Designing a nanobody against mouse Cryptochrome-2

The target is the photolyase/cryptochrome alpha/beta domain of mouse Cryptochrome-2.

Target sequence: ASSVHWFRKGLRLHDNPALLAAVRGARCVRCVYILDPWFAASSSVGINRWRFLLQSLEDLDTSLRKLNSRLFVVRGQPADVFPRLFKEWGVTRLTFEYDSEPFGKERDAAIMKMAKEAGVEVVTENSHTL

Starting nanobody, numbered sequentially along the chain: EVQLVESGGGLVQPGGSLRLSCAASGFNISDYYYIGWVRRAPGKGEELVAYIYPGGGSTWYADSVKGRFTISADISKNTAYLQMNSLRVEDTAVYYCARDRMTITFLPGPDYWGQGTLVTVSS

All structures and binding effects described here, however plausible, are computed predictions rather than measurements.

The first mutant is F106I, in the binder's CDR3 loop, where phenylalanine rests against the target's L35, L54 and V73. By the model's reckoning, it binds about as well as the starting design, which remains the template, the best design so far. Isoleucine makes no steady contact, but the binder's L107 now reaches target L35 and W50, perhaps compensating.

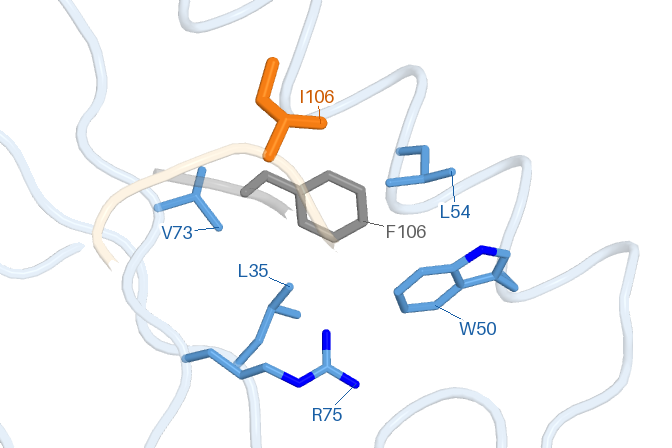
F106I with target L35, W50, L54 and V73; old side chains are gray, new ones orange and target residues blue. Throughout, dashed lines are the polar contacts of just the one model drawn; the description keeps to bonds found in a majority of the models.

Y32D changes a CDR1 tyrosine that lies against target R84. It leaves the predicted hold about as it was. Aspartate forms a salt bridge with R84 but also sits near the target's negative E88, so attraction and repulsion may cancel.

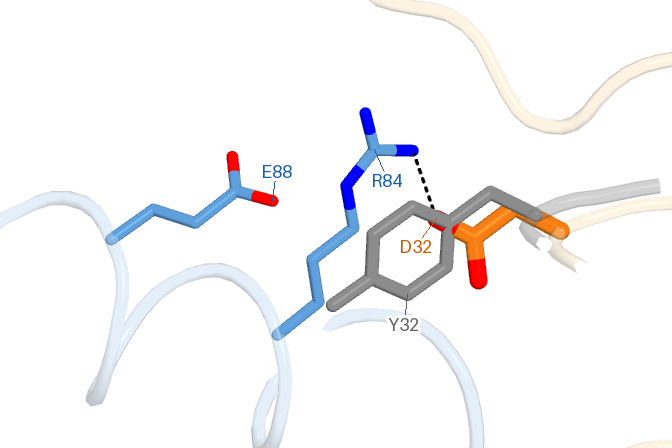
Y32D with target R84 and E88.

F106Y adds a hydroxyl to the ring touching target L35, L54 and V73. The complex is predicted to form about as readily, and the template stays. Tyrosine keeps L54 and V73 and trades L35 for target L57, suggesting some latitude in this hydrophobic patch.

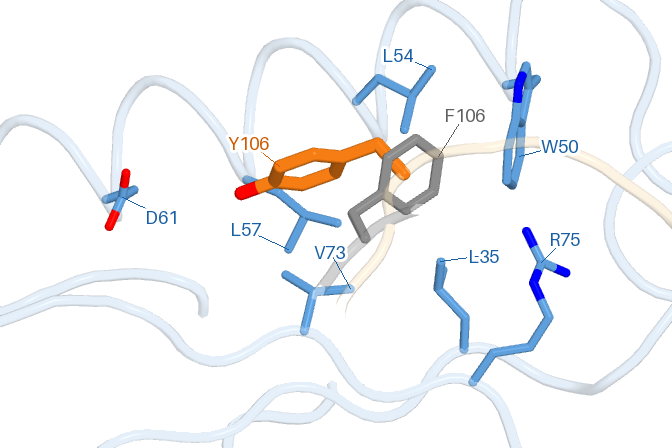
F106Y with target L35, L54, L57 and V73.

Y53I replaces a CDR2 ring that leans on target D80. The nanobody is now expected to bind less readily. No reliable pose emerges, but a branched side chain may cover this surface less well than a flat ring.

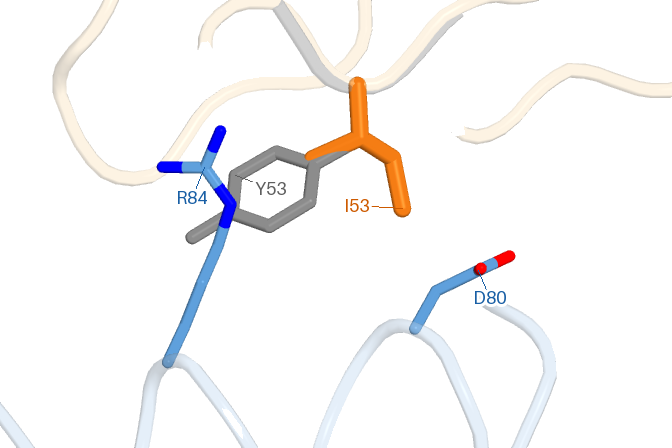
Y53I with target D80 and R84, the old binder overlaid on the new pose.

Y34L, A98W and P110W come together. Binder Y34, in CDR1, touches target P37 and G76 and hydrogen-bonds to D80 and the Q77 backbone, while A98 and P110, in CDR3, touch target W38. Predicted affinity declines. The pose is uncertain; lost hydrogen bonds or crowding around W38 could be responsible.

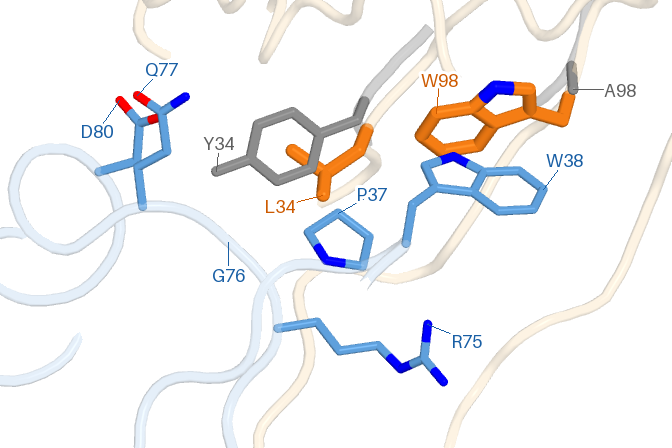
Y34L and A98W with target P37, W38, Q77 and D80.

Y32S puts a small polar residue in place of the ring against target R84. The model rates it a weaker binder than the template and cannot place it confidently. Serine plausibly offers neither tyrosine's packing nor aspartate's compensating charge.

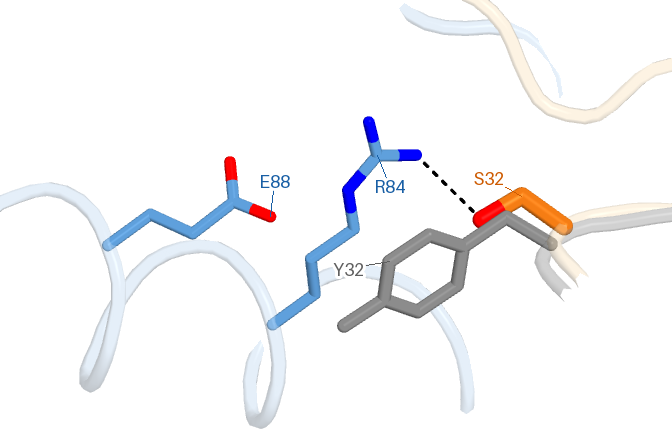
Y32S with target R84 and E88.

Y32K exchanges the same ring beside target R84 for lysine. It leaves the predicted hold looser. There is no dependable pose, though repulsion between lysine and arginine is a reasonable guess.

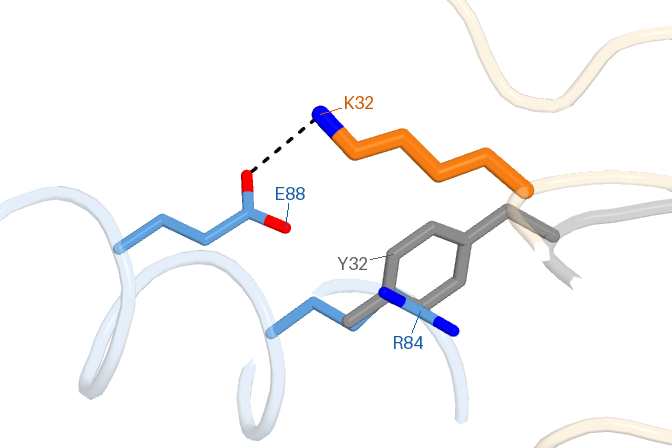
Y32K with target R84 and E88.

D100M, M102W and L107G all alter CDR3. Binder D100 touches target W38, and M102 lies on target D80 and V81. The backbones of M102 and L107 hydrogen-bond to target R84 and R75, respectively. The complex is predicted to form less readily. Without a trustworthy pose or separate mutants, lost charge, added bulk and extra flexibility all remain possible causes.

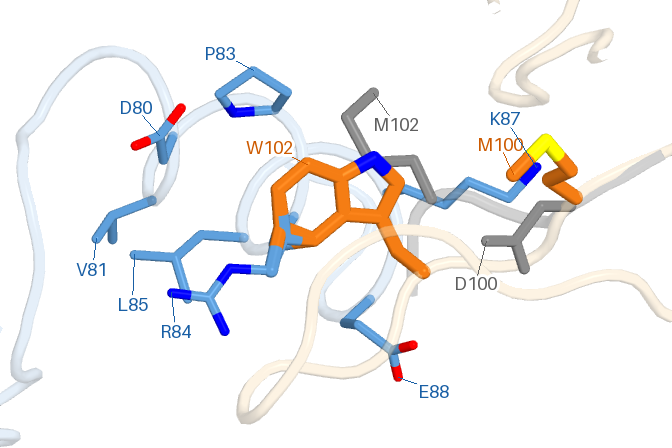
M102W and D100M with target D80, V81 and R84, the old binder overlaid on the new pose.

T105D changes a CDR3 threonine whose backbone hydrogen-bonds to that of target V73. The nanobody is now expected to bind more readily, and this mutant becomes the template. The backbone bond gives way to a salt bridge with target R70, and the charge pairing probably outweighs the loss.

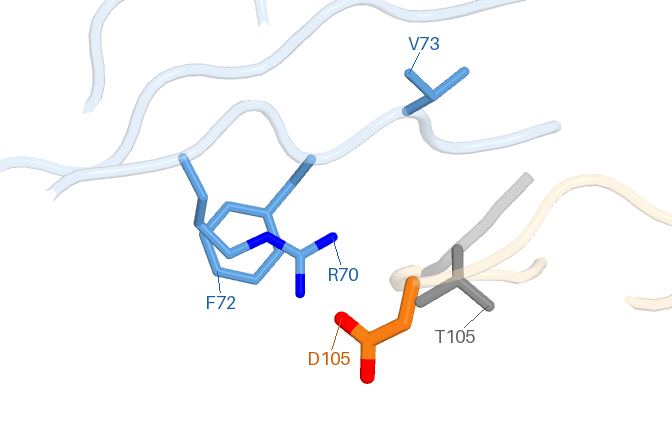
T105D with target R70, F72 and V73.

S58T, R101A and F106Y are made together. Binder S58, in CDR2, hydrogen-bonds to target D80, while R101 and F106 only graze target R75 and V73, respectively, in this template. Predicted affinity improves, and all three substitutions carry forward. Threonine keeps the hydrogen bond and adds packing against target Q77 and D80, whereas A101 and Y106 make only marginal contact. The extra methyl may help, as may removing a positive charge near R75, but this mutant cannot separate the effects.

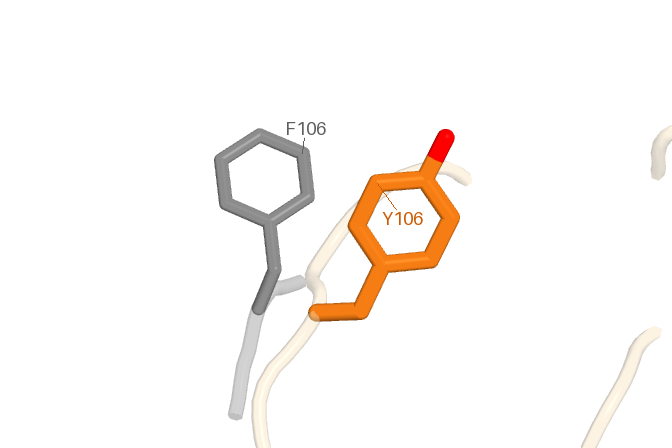
F106Y, with no target residue close enough to be drawn.

Y32W, T58Y and D100L span the three CDRs. Binder Y32 meets target R84, and T58 hydrogen-bonds to target D80. Binder D100 now bonds to the backbone of target W38 and forms a salt bridge with R75. By the model's reckoning, this is a far weaker binder than the template. Its pose is unresolved, but leucine cannot make aspartate's polar bonds, and the larger rings may fit poorly.

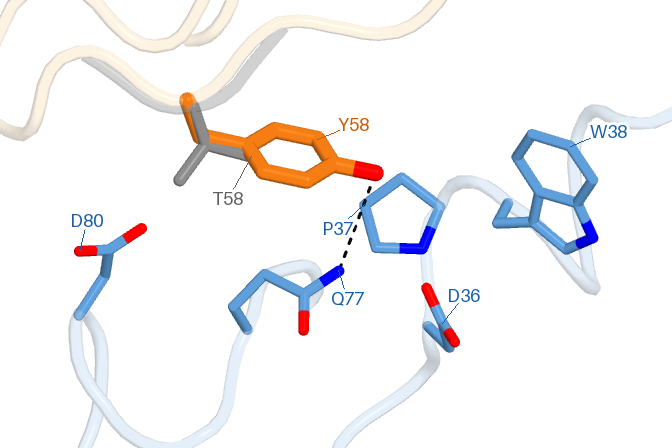
T58Y with target P37, W38, Q77 and D80, the old binder overlaid on the new pose.

T58S, A101E and D105T combine two reversions with a new acid. Binder T58 touches target Q77 and D80, A101 skims target R75, and D105 pairs with target R70 and touches F72. The predicted hold loosens. Serine keeps only its hydrogen bond, glutamate hardly reaches R75, and threonine swaps the salt bridge for the backbone bond to target V73. Binder D100 also loses its contacts with target W38, so several losses may contribute.

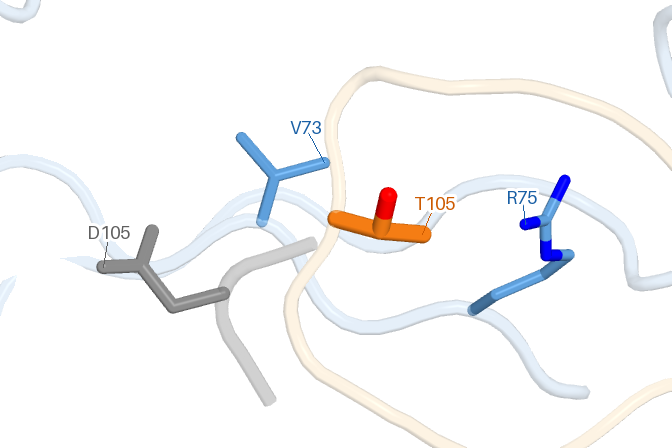
D105T with target V73 and R75, the old binder overlaid on the new pose.

Y106F reverts only the tyrosine, which brushes target V73 and R75. The complex is predicted to form about as readily, so the template keeps tyrosine. Phenylalanine settles against target L54 and V73 without evident benefit. The earlier triple mutant's gain therefore probably comes from S58T, R101A or both.

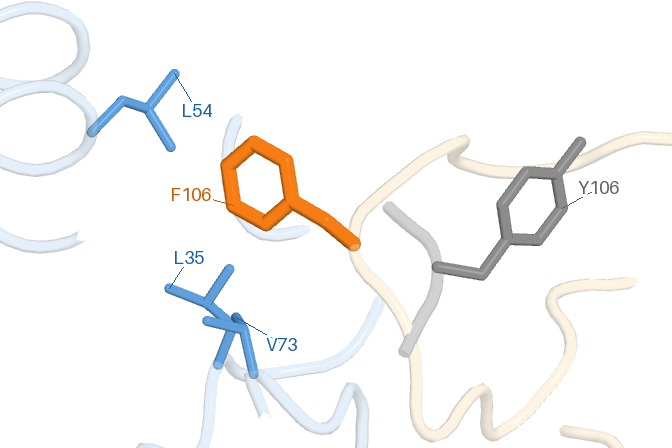
Y106F with target L35, L54 and V73.

L107R replaces a CDR3 leucine resting on target V73. The nanobody is now expected to bind more readily, and R107 joins the template. Its backbone hydrogen-bonds to target R75, while binder Y106 gains packing against target L35 and V73 and a backbone bond to V73. No salt bridge to the new arginine appears, so the benefit may come from a better-seated loop.

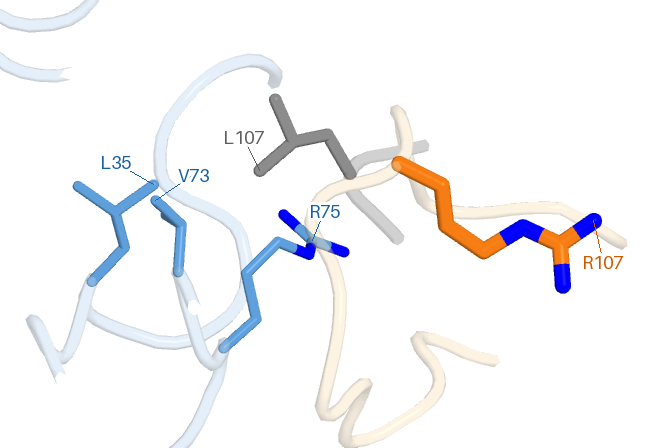
L107R with target L35, V73 and R75.

Y32E, A101L and I104W are combined. Binder Y32 lies on target R84, A101 grazes target R75, and I104 nestles among target F72, R84, L85 and W89. Predicted affinity declines sharply, and no convincing pose is found. Tryptophan may be too large for the isoleucine's niche, though the other substitutions could also be responsible.

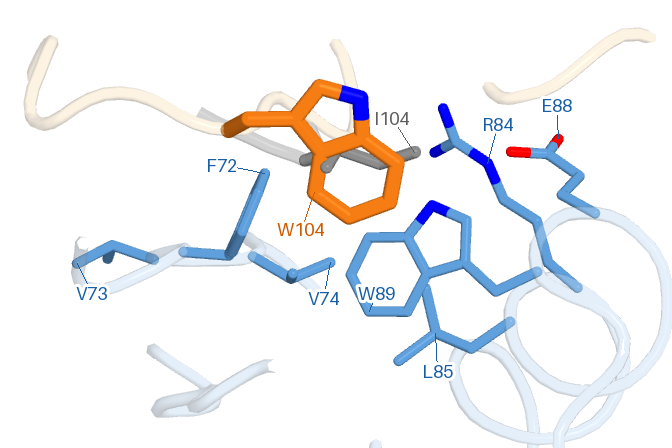
I104W with target F72, R84, L85 and W89.

D105I replaces the aspartate paired with target R70. The model rates it a slightly weaker binder than the template. Isoleucine instead touches target L35 and R75, while binder I104 loses contact with target R84 and L85. The new packing may partly repay these losses and the missing salt bridge.

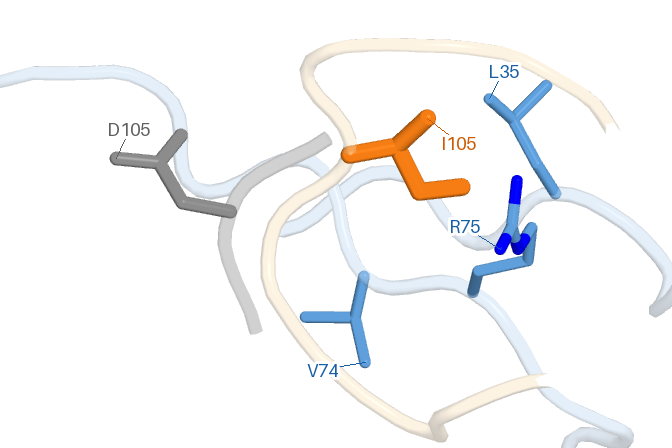
D105I with target L35, V74 and R75, the old binder overlaid on the new pose.

M102L changes the methionine that lies on target D80 and V81 and bonds through its backbone to R84. It leaves the predicted hold looser. Leucine keeps all these contacts, so they do not explain the result; methionine's flexible, unbranched chain may simply fit better.

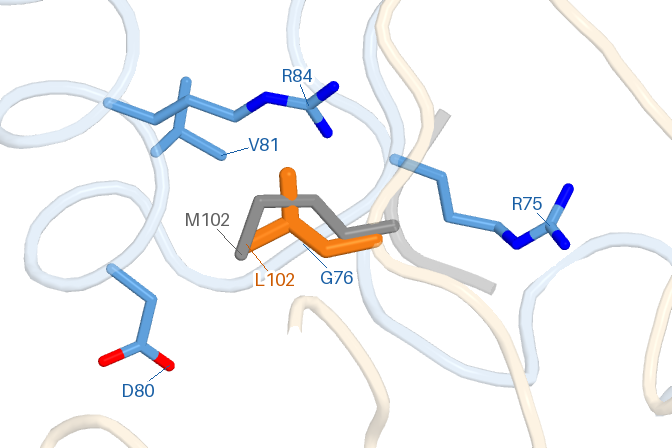
M102L with target D80, V81 and R84.

The best design carries S58T, R101A, T105D, F106Y and L107R. It is predicted to bind far better than the starting nanobody, with moderate confidence in the modelled interface.

Final sequence: EVQLVESGGGLVQPGGSLRLSCAASGFNISDYYYIGWVRRAPGKGEELVAYIYPGGGTTWYADSVKGRFTISADISKNTAYLQMNSLRVEDTAVYYCARDAMTIDYRPGPDYWGQGTLVTVSS

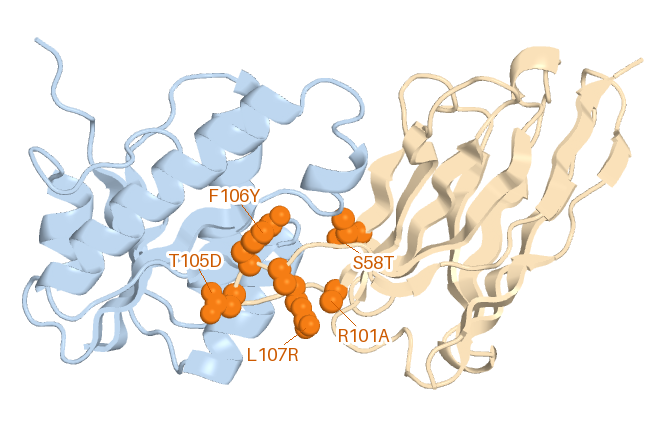
The final complex, with the target pale blue, the binder pale orange and side chains that differ from the start as orange spheres.

The predictions favor a CDR3 that runs along the target's F72 to R75 strand, making backbone hydrogen bonds from binder positions 103, 106 and 107. Aspartates at 100 and 105 pair with target R75 and R70, methionine at 102 covers target D80 and V81, and isoleucine at 104 fills the niche by target F72, L85 and W89. Arginine is preferred over leucine at 107, while 106 accepts phenylalanine or tyrosine and, in the starting design, isoleucine.

Elsewhere, the favored binder surrounds target Q77 and D80 with tyrosines at 34, 51 and 53 and a small hydroxyl-bearing residue at 58. Its V38, L48, A98 and P110 give target W38 a nonpolar seat, and tyrosine or aspartate at 32 suits target R84. The predictions argue against serine or lysine at 32, isoleucine at 53, leucine at 102 and, mildly, isoleucine at 105. They also discourage adding bulky aromatics at 58, 98, 102, 104 or 110, although that evidence comes only from combined substitutions.